# Designing a minibinder against a RelE/ParE family toxin

An aromatic residue among acids marked this site: a tyrosine on a helix, flanked by aspartates and a glutamate. It belonged to the target, a type II toxin-antitoxin system RelE/ParE family toxin from Frigoriflavimonas asaccharolytica. All structures and binding changes described here were predicted by computation, and none was confirmed by measurement.

Target sequence: MVGKITFTSRFIQQLDYLQQALYQEKYFSSIENVDVYIDKIYDYIEENIEKPTVRKNNQAKFKKHGKKYLKYKANQRTTWYIFFDDKDGKFLVNYIINNHSHTFSELL

Starting minibinder, 63 residues: MFLTDDPDLREMAEEASERVGELVLVFPIDLIRRFRRQGQSVHEAIQEQYRKAKAELEAKEAQ

Here is the predicted structure of the unmutated complex.
Amino acid sequence: MVGKITFTSRFIQQLDYLQQALYQEKYFSSIENVDVYIDKIYDYIEENIEKPTVRKNNQAKFKKHGKKYLKYKANQRTTWYIFFDDKDGKFLVNYIINNHSHTFSELL
Amino acid sequence: MFLTDDPDLREMAEEASERVGELVLVFPIDLIRRFRRQGQSVHEAIQEQYRKAKAELEAKEAQ
């Protein structure tokens, strides 16, 4: 079951960069809270990627990141868009952005 | 360069690589969870596993 969900090196690099940015900006009061924040993103993917709440990616300029995406509201101000592909119950998670990045407006 | 025997994951990784124009490596969630529980950088741990696997393959072919 768990072997069905996989991640690209690009996605992993993005989360490592996010983790470093959150540490440096002192966004959370402790390193453990940053780690929990990152873990919850992986938890959300594992819990939701097989569910009907996934969305089809119809934007041609973003098709390079996958045919589907998950929408994860991490808090009242931040929503993550997690792009993936699937085949025969197997998932490859490719890319992540949030609603505050410069590239987010291109998704809309 | 894909670290999987699964033909569906290999196909998806090949298509992803063609779309973005770069090498795409594939890592299972179990491996990522393990490295995070141990307090390791997931990216660095996975790159080390890739280098180790590549070195082992090259050593076998040299035999």
């Amino acid at each position: 079951m768990v072997g069905k969900i996989t991640f690209t090196s690009r996605f992993i690099q993005q989360l490592d960069y996010l983790q470093q940015a959150l540490y440096q900006e002192k966004y959370f009061s402790s390193i453990e809270n940053v780690d929990v924040y990152i873990d919850k993103i992986y938890d959300y993917i594992e819990e939701n990627i097989e569910k009907p709440t996934v969305r089809k990616n119809n934007q041609a300029k973003f098709k390079k990141h996958g045919k589907k995406y998950l929408k994860y509201k991490a808090n009242q101000r931040t929503t993550w868009y997690i792009f993936f592909d699937d085949k025969d119950g197997k998932f490859l998670v490719n890319y992540i952005i949030n609603n505050h990045s410069h590239t987010f407006s291109e998704l809309l | 360069m894909f670290l999987t025997d699964d033909p569906d994951l290999r196909e998806m990784a090949e298509e992803a690589s063609e779309r973005v124009g770069e090498l795409v490596l594939v890592f299972p969630i179990d491996l990522i969870r393990r490295f995070r529980r141990q307090g390791q950088s997931v990216h660095e741990a996975i790159q080390e596993q890739y280098r180790k696997a590549k070195a082992e393959l090259e050593a076998k072919e040299a035999q």

In the starting model, the binder's short strand paired with the target's strand at Phe7. Binder helix 1 lay across target Lys87, Lys90 and Leu92, helix 2 faced the target's Tyr42 and its acidic neighbours, and helix 3 covered target Ile12. This design was the first running best, and all mutations were made in the binder.

## 1. D8E, L9F, L25V

After D8E, L9F and L25V, predicted binding was about unchanged. Binder Phe9 reached further than leucine, adding target Gly3, Lys4 and Phe91, while Glu8 kept the salt bridge to target Lys90 but lost the one to Lys87. Binder Val25 preserved the main-chain hydrogen bond to target Ser9. The wider contact brought no net gain, and the starting design stayed.

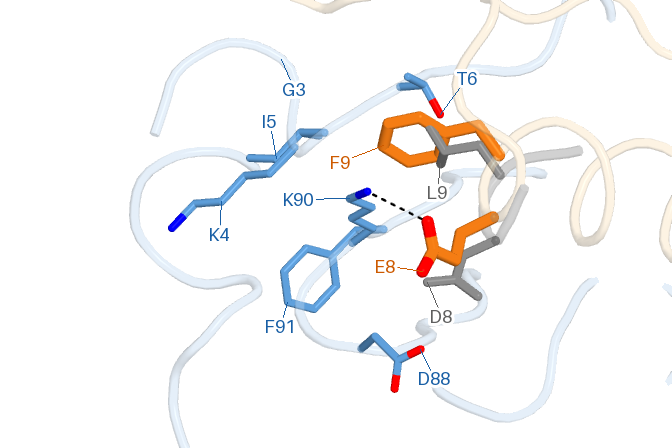
L9F and D8E, with old side chains gray and new ones orange, near target Lys4, Thr6, Lys90 and Phe91 in blue. These views use one predicted model apiece and draw its polar contacts as dashes; a bond that most other predictions lack is treated as absent in the text.

## 2. E11H, D30Y, R36K

E11H, D30Y and R36K modified the binder, and its predicted affinity fell. Binder Arg36 had hydrogen-bonded to target Gln19 and the Asp35 backbone, lain against Ile38 and Tyr42, and paired with Asp39. Lysine merely rested against Asp39, suggesting that charge alone could not replace the broad guanidinium group. Binder His11 also lost the salt bridge to target Lys87, and Tyr30 left target Val2. Nothing was kept.

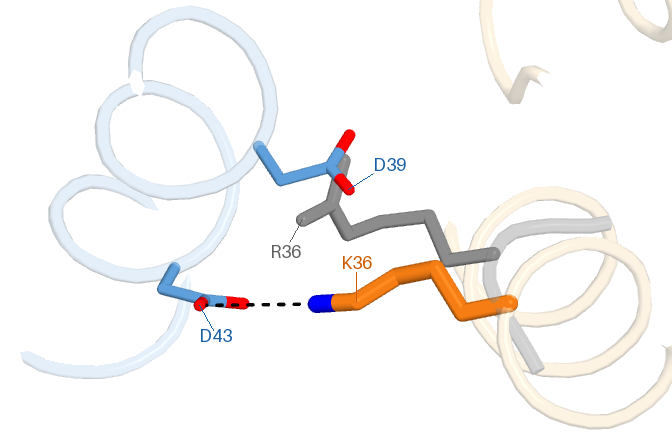
R36K beside target Asp39 and Asp43, with the old binder laid onto the new pose.

## 3. D8W, R19K, R36Y

The mutant carrying D8W, R19K and R36Y was predicted to be roughly affinity-neutral. Binder Lys19 lost arginine's hold on target Lys64 and Asp85, and Tyr36 retained only the packing against target Ile38 and Tyr42. However, binder Trp8 spread onto target Asp85, Asp86, Phe91 and Leu92, and binder Tyr50 found target Ser9. Gains may have offset losses, and the running best did not change.

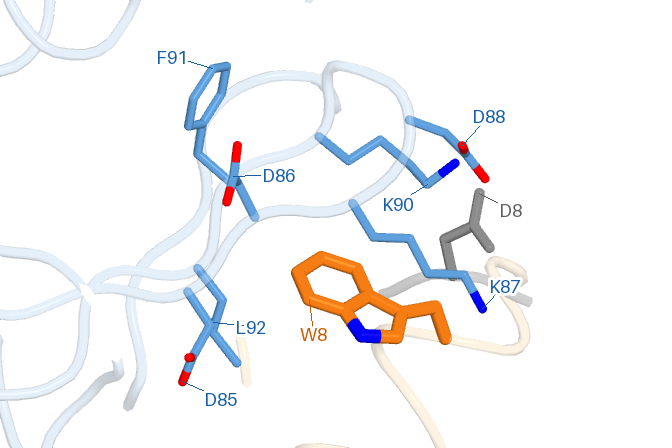
D8W with target Asp85, Lys87, Lys90, Phe91 and Leu92.

## 4. D8M, R19M, R33E

Modelling D8M, R19M and R33E suggested poorer binding. The mutant could not be placed reliably on the target, so only the old contacts offered clues. Each replaced residue had formed salt bridges, and binder Glu33 put a negative charge where arginine had met target Asp43 and Glu46. Repulsion was plausible but not isolated. The mutant was dropped.

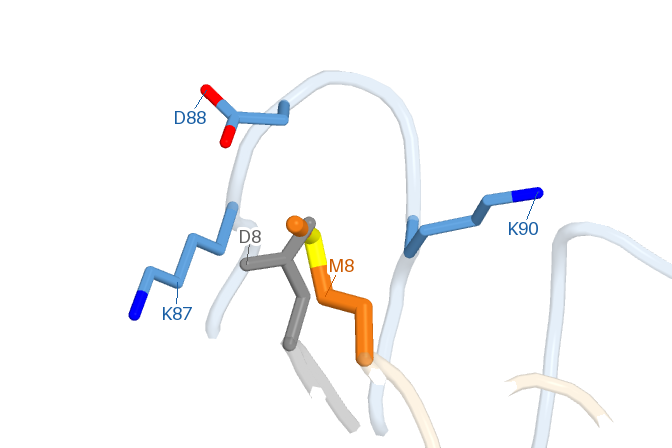
D8M with target Lys87, Asp88 and Lys90.

## 5. L25V, I29L, V42L

With L25V, I29L and V42L introduced, the computed affinity rose. Binder Leu29 kept its main-chain bond to target Ile5 and exchanged contact with Val2 for Tyr42. Moving the side-chain branch outward may have suited the space between the target's Phe7 and Tyr42 rings. Binder Leu42 still covered target Ile12, Val25 still bonded to target Ser9, and binder Tyr50 gained a hydrogen bond to that serine. No single mutation could be credited, and all three passed into the new running best.

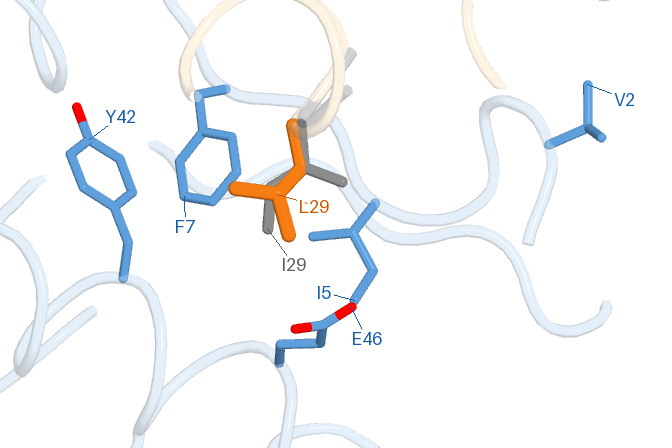
I29L among target Val2, Ile5, Phe7, Tyr42 and Glu46.

## 6. E11W, F27M, L29R

With E11W, F27M and L29R in place, predicted binding fell sharply. Binder Arg29 formed salt bridges with target Asp39, Asp43 and Glu46 but left Phe7, while binder Arg33 lost its own bridges. The new arginine seemed to compete with its neighbour at the cost of hydrophobic packing. Binder Met27 maintained the strand pairing, but Trp11 and Asp8 no longer made ion pairs with target Lys87. The running best stood.

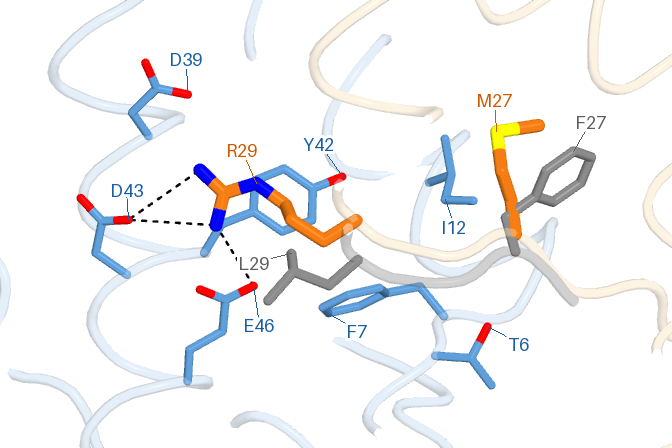
L29R and F27M with target Phe7, Ile12, Asp39, Tyr42, Asp43 and Glu46.

## 7. V20N, V25L, R36I

After V20N, V25L and R36I, modelled binding was greatly reduced. Binder Ile36 touched only target Tyr42, being short and unable to make arginine's polar bonds, which was a likely cost. Binder Asn20 traded packing against target Lys64 for a hydrogen bond to its backbone, and Leu25 stayed paired with target Ser9. None was retained.

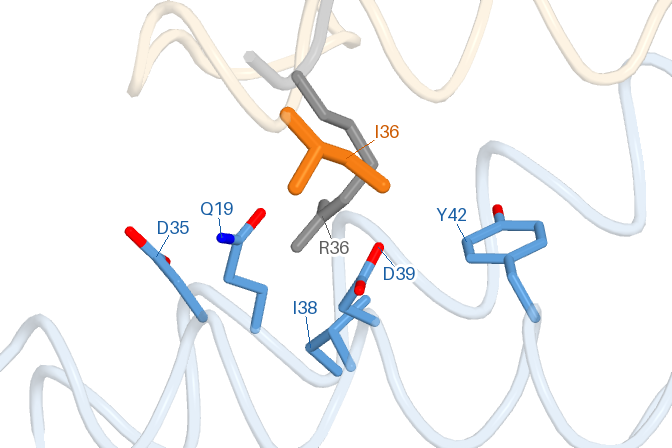
R36I with target Gln19, Asp35, Ile38, Asp39 and Tyr42.

## 8. A13Y, V25R, R36V

The binder was altered through A13Y, V25R and R36V, and its expected affinity dropped steeply. Binder Val36 only leaned on target Asp39, again giving up the polar network. The larger side chains apparently offered little in return: binder Tyr13 just grazed target Leu92, as alanine had, and Arg25 bonded to target Ser9 through its main chain. The mutant was set aside.

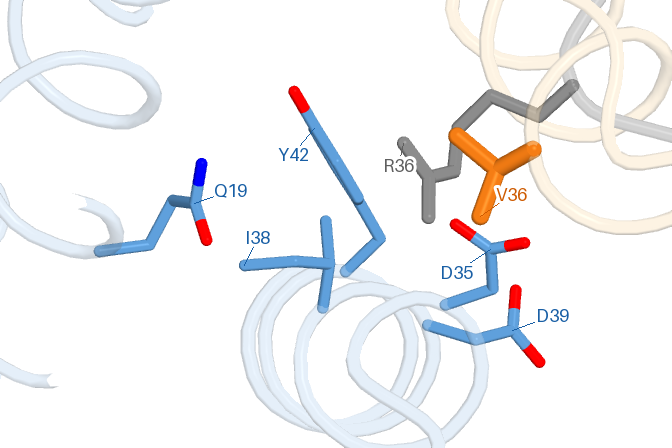
R36V with target Gln19, Asp35, Ile38, Asp39 and Tyr42.

## 9. F27Y, I46L, Y50E

Prediction classed the mutant with F27Y, I46L and Y50E as strongly affinity-reducing. Binder Tyr27 kept the strand pairing and, like Leu46, still met target Ile12. Target Ser9 gained contact with binder Tyr27 but lost Leu46 and the hydrogen bond from position 50. These modest shifts did not explain so large a fall, though a hydroxyl may have been unwelcome in the hydrophobic cluster. The running best remained.

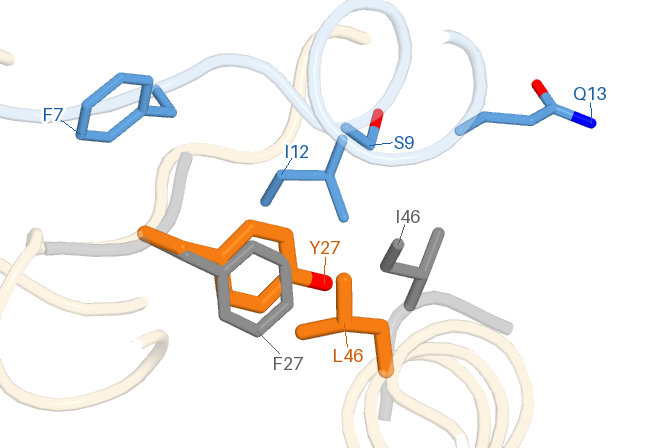
F27Y and I46L near target Phe7, Ser9, Ile12 and Gln13.

## 10. M12S, V20Q, V24Y

Calculations on M12S, V20Q and V24Y suggested much poorer binding, and no trustworthy arrangement of the complex emerged. Binder Met12 had nestled among target Asp85 to Lys87 and Lys90 to Leu92, a space serine was probably too small to fill. Replacing the valines that met target Lys64 and Thr8 could also have contributed. The mutations were discarded.

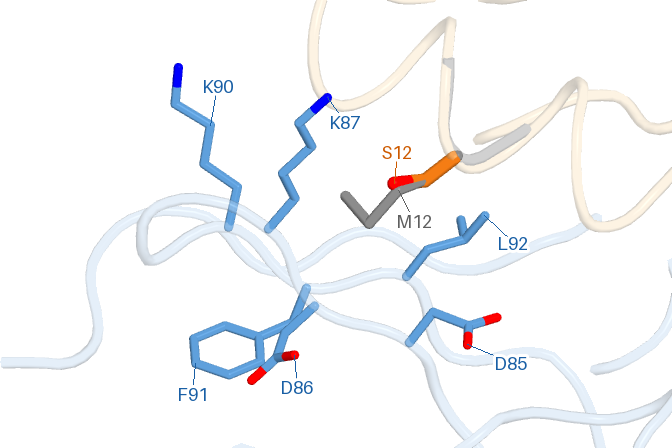
M12S with target Asp85, Asp86, Lys87, Lys90, Phe91 and Leu92.

## 11. D8E, A13G, Y50E

With D8E, A13G and Y50E introduced, predicted affinity fell. Binder Glu8 again lacked the salt bridge to target Lys87 and remained near the like charge of Asp88, while Glu50 lost the hydrogen bond to target Ser9. Binder Gly13 changed little at the interface, although glycine can destabilize a helix. The causes could not be separated, and nothing went forward.

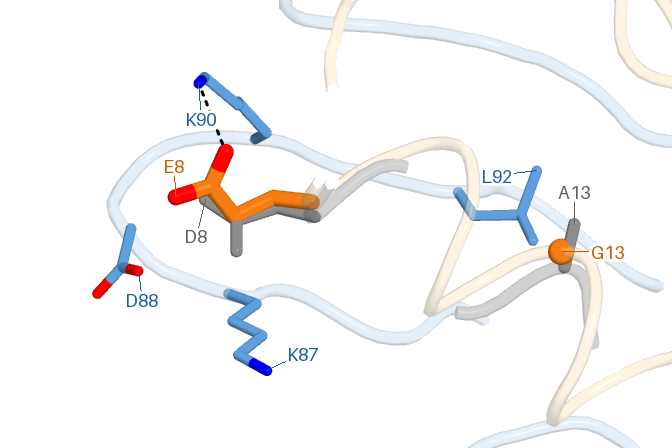
D8E and A13G with target Lys87, Asp88, Lys90 and Leu92.

## 12. L9F, E22N, L42V

With L9F, E22N and L42V in place, computed binding fell markedly. Binder Phe9 added contact with target Lys4, but Asn22 removed a negative charge near target Arg10, and Val42 offered a smaller side chain to target Ile12. Binder Tyr50 also left target Ser9. Weaker attraction and looser packing were possible, though the contacts gave no clear cause. The running best was retained.

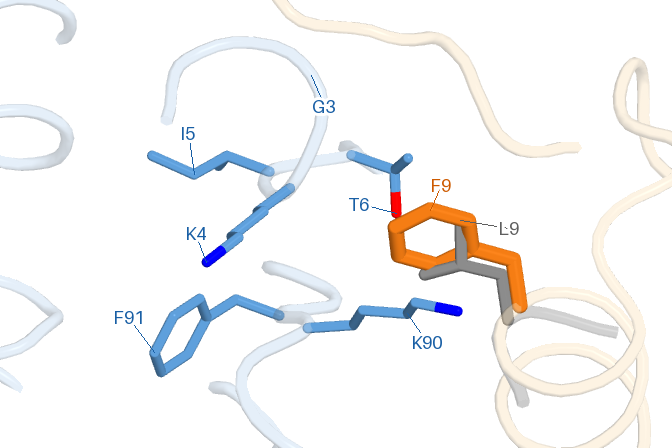
L9F near target Lys4, Thr6, Lys90 and Phe91.

## 13. D8N, R19Y, R33Y

After D8N, R19Y and R33Y, predicted binding was much reduced. Binder Asn8 lost the salt bridges to target Lys87 and Lys90. Binder Tyr19 still lay against target Lys64 but bonded to neither its backbone nor Asp85, and Tyr33 replaced ion pairs to target Asp43 and Glu46 with hydrogen bonding to Asp43 and packing against Tyr42. Neutral groups seemed poor substitutes for these charges taken together, and the mutant was rejected.

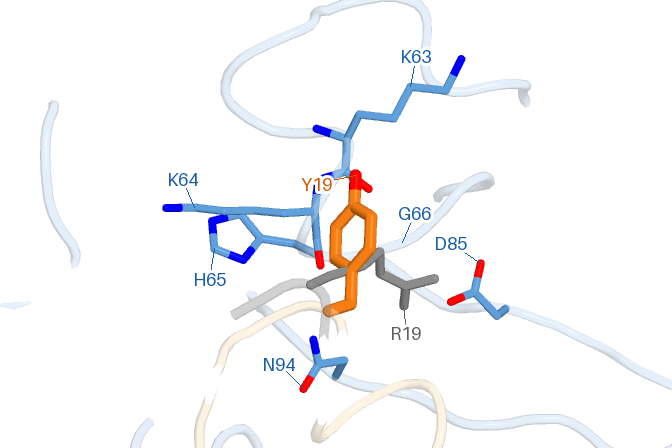
R19Y with target Lys64, His65, Asp85 and Asn94.

## 14. V20T, V24L, Y50E

V20T, V24L and Y50E changed the binder, and its modelled affinity rose. Binder Leu24 kept valine's contact with target Thr8 and extended to Arg10, while binder Val26 also settled against Thr8. Binder Thr20 stayed on target Lys64. Glu50 of the binder lost target Ser9, so that hydrogen bond was dispensable here, and Y50E alone need not have explained mutants 9 and 11. Fuller packing beside the strand was a plausible benefit, and all three mutations entered the running best.

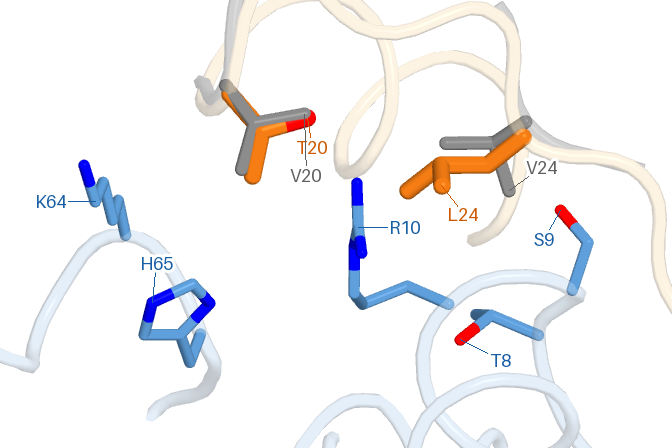
V24L and V20T with target Thr8, Arg10, Lys64 and His65.

## 15. V26P, H43L, Q47E

The mutant with V26P, H43L and Q47E was computed to be affinity-reducing. Binder Val26 had rested on target Thr8 and Leu92, whereas proline only skimmed the surface. Proline also lacks an amide hydrogen and generally suits strands poorly. Binder positions 43 and 47 made little or no contact before or after, leaving V26P the likeliest cause. The mutant was not kept.

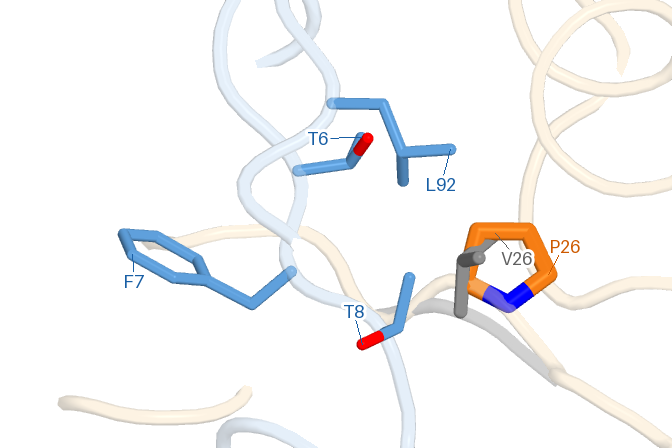
V26P beside target Thr6, Phe7, Thr8 and Leu92.

## 16. R19E, D30Y, S41T

Modelling R19E, D30Y and S41T pointed to far poorer binding. Binder Glu19 still touched target Lys64 but lost the bonds to its backbone and to Asp85, which the reversed charge might have repelled. Binder Tyr30 again left target Val2, and Thr41 lost a marginal contact with target Asp16. The running best was unchanged.

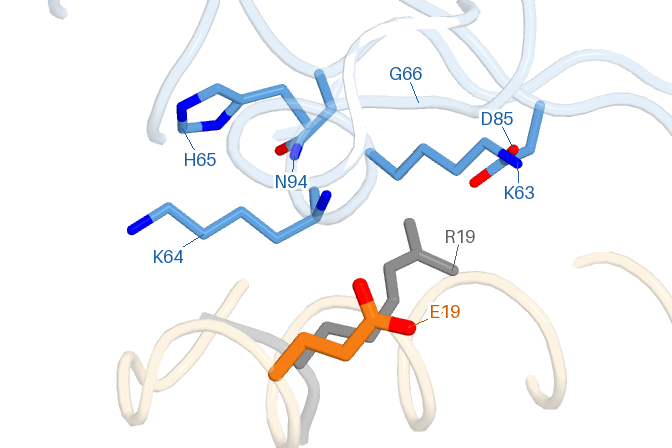
R19E with target Lys63, Lys64, His65 and Asp85.

## 17. M12Q, A13G, L29I

With M12Q, A13G and L29I introduced, expected affinity fell a long way. Binder Gln12 hydrogen-bonded to the backbone of target Lys90 but retained only Leu92 among methionine's packing partners, suggesting that similar length was not enough. Binder Asp8 lost target Lys87, Ile29 gave up target Tyr42, and Gly13 may have loosened the binder's helix. None was carried forward.

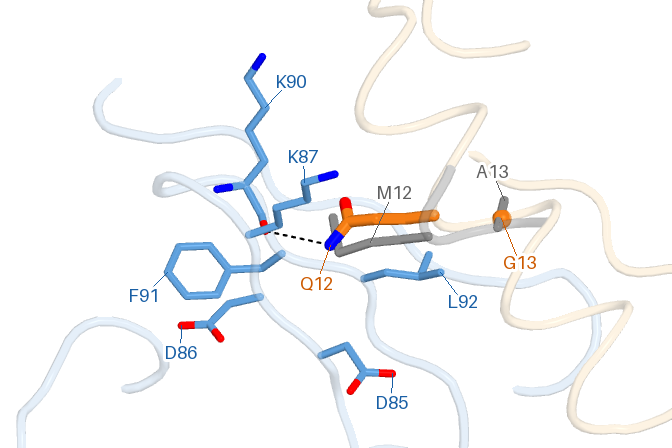
M12Q and A13G with target Asp85, Lys87, Lys90 and Leu92.

## 18. R19E, F27W, R36M

With R19E, F27W and R36M in place, predicted binding dropped heavily. Binder Met36 lay along target Ile38, Asp39 and Tyr42, mimicking arginine's stem without its polar tip. Binder Glu19 again lost target Asp85, and Trp27 found no partners beyond those of phenylalanine. Losing both arginines probably mattered most, and the mutant was dropped.

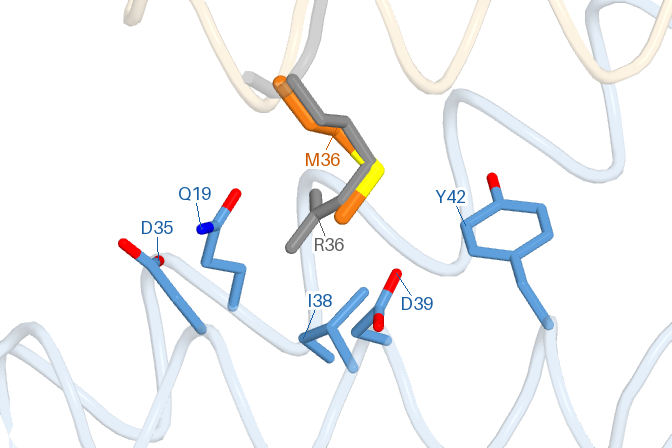
R36M with target Gln19, Asp35, Ile38, Asp39 and Tyr42.

## 19. R19E, L24F, R36Q

After R19E, L24F and R36Q, computed binding was severely reduced. Binder Gln36, although polar, kept only contact with target Tyr42, and Glu19 scarcely reached target Lys64. Binder Phe24 added target Asn94, but any benefit was apparently outweighed by the missing arginine bonds. The running best stayed.

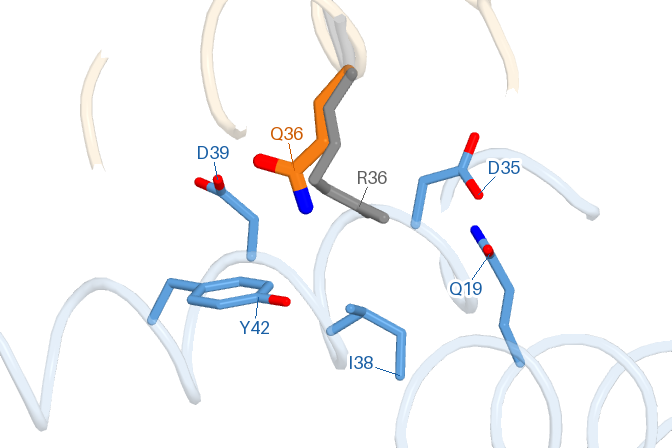
R36Q with target Gln19, Asp35, Ile38, Asp39 and Tyr42.

## The final design

Mutant 14 was the overall best. It differed from the start by V20T, V24L, L25V, I29L, V42L and Y50E, and was predicted to bind far better, with a confidently modelled interface.

Final sequence: MFLTDDPDLREMAEEASERTGELLVVFPLDLIRRFRRQGQSLHEAIQEQERKAKAELEAKEAQ

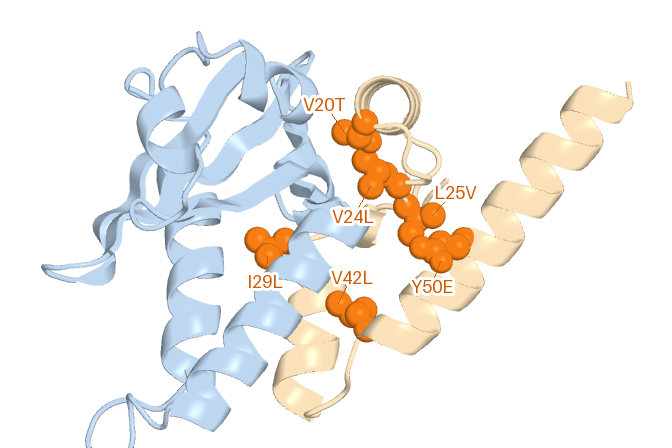
The whole final complex, with the target pale blue, the binder pale orange and side chains that differ from the start as orange spheres.

## What this target wants from a binder

The predictions favored main-chain pairing from binder positions 25, 27 and 29 to target Ser9, Phe7 and Ile5, surrounded by hydrophobic side chains. Binder Leu24 and Val26 covered target Thr8, Leu29 and Ile32 met target Phe7 and Tyr42, and Phe27, Leu42 and Ile46 gathered around target Ile12. Both improvements included conservative aliphatic changes in this region. On binder helix 1, flexible, nonpolar Met12 suited the surface around target Lys87 and Leu92.

Around that core, the models favored complementary charges: binder Arg33 and Arg36 against the acidic helix, Arg19 toward target Asp85, and acids at binder positions 6, 8, 11 and 22 toward target Lys87, Lys90 and Arg10.

Because mutations came in groups, the cautions remained inferences. The predictions argued against polar replacements for binder Met12, glycine at 13, proline at 26, substitutes for Phe27, charge at 29, and acids at 19 or 33. Every mutant that gave up an interface arginine was predicted to bind worse, except one that also gained broad tryptophan packing at position 8.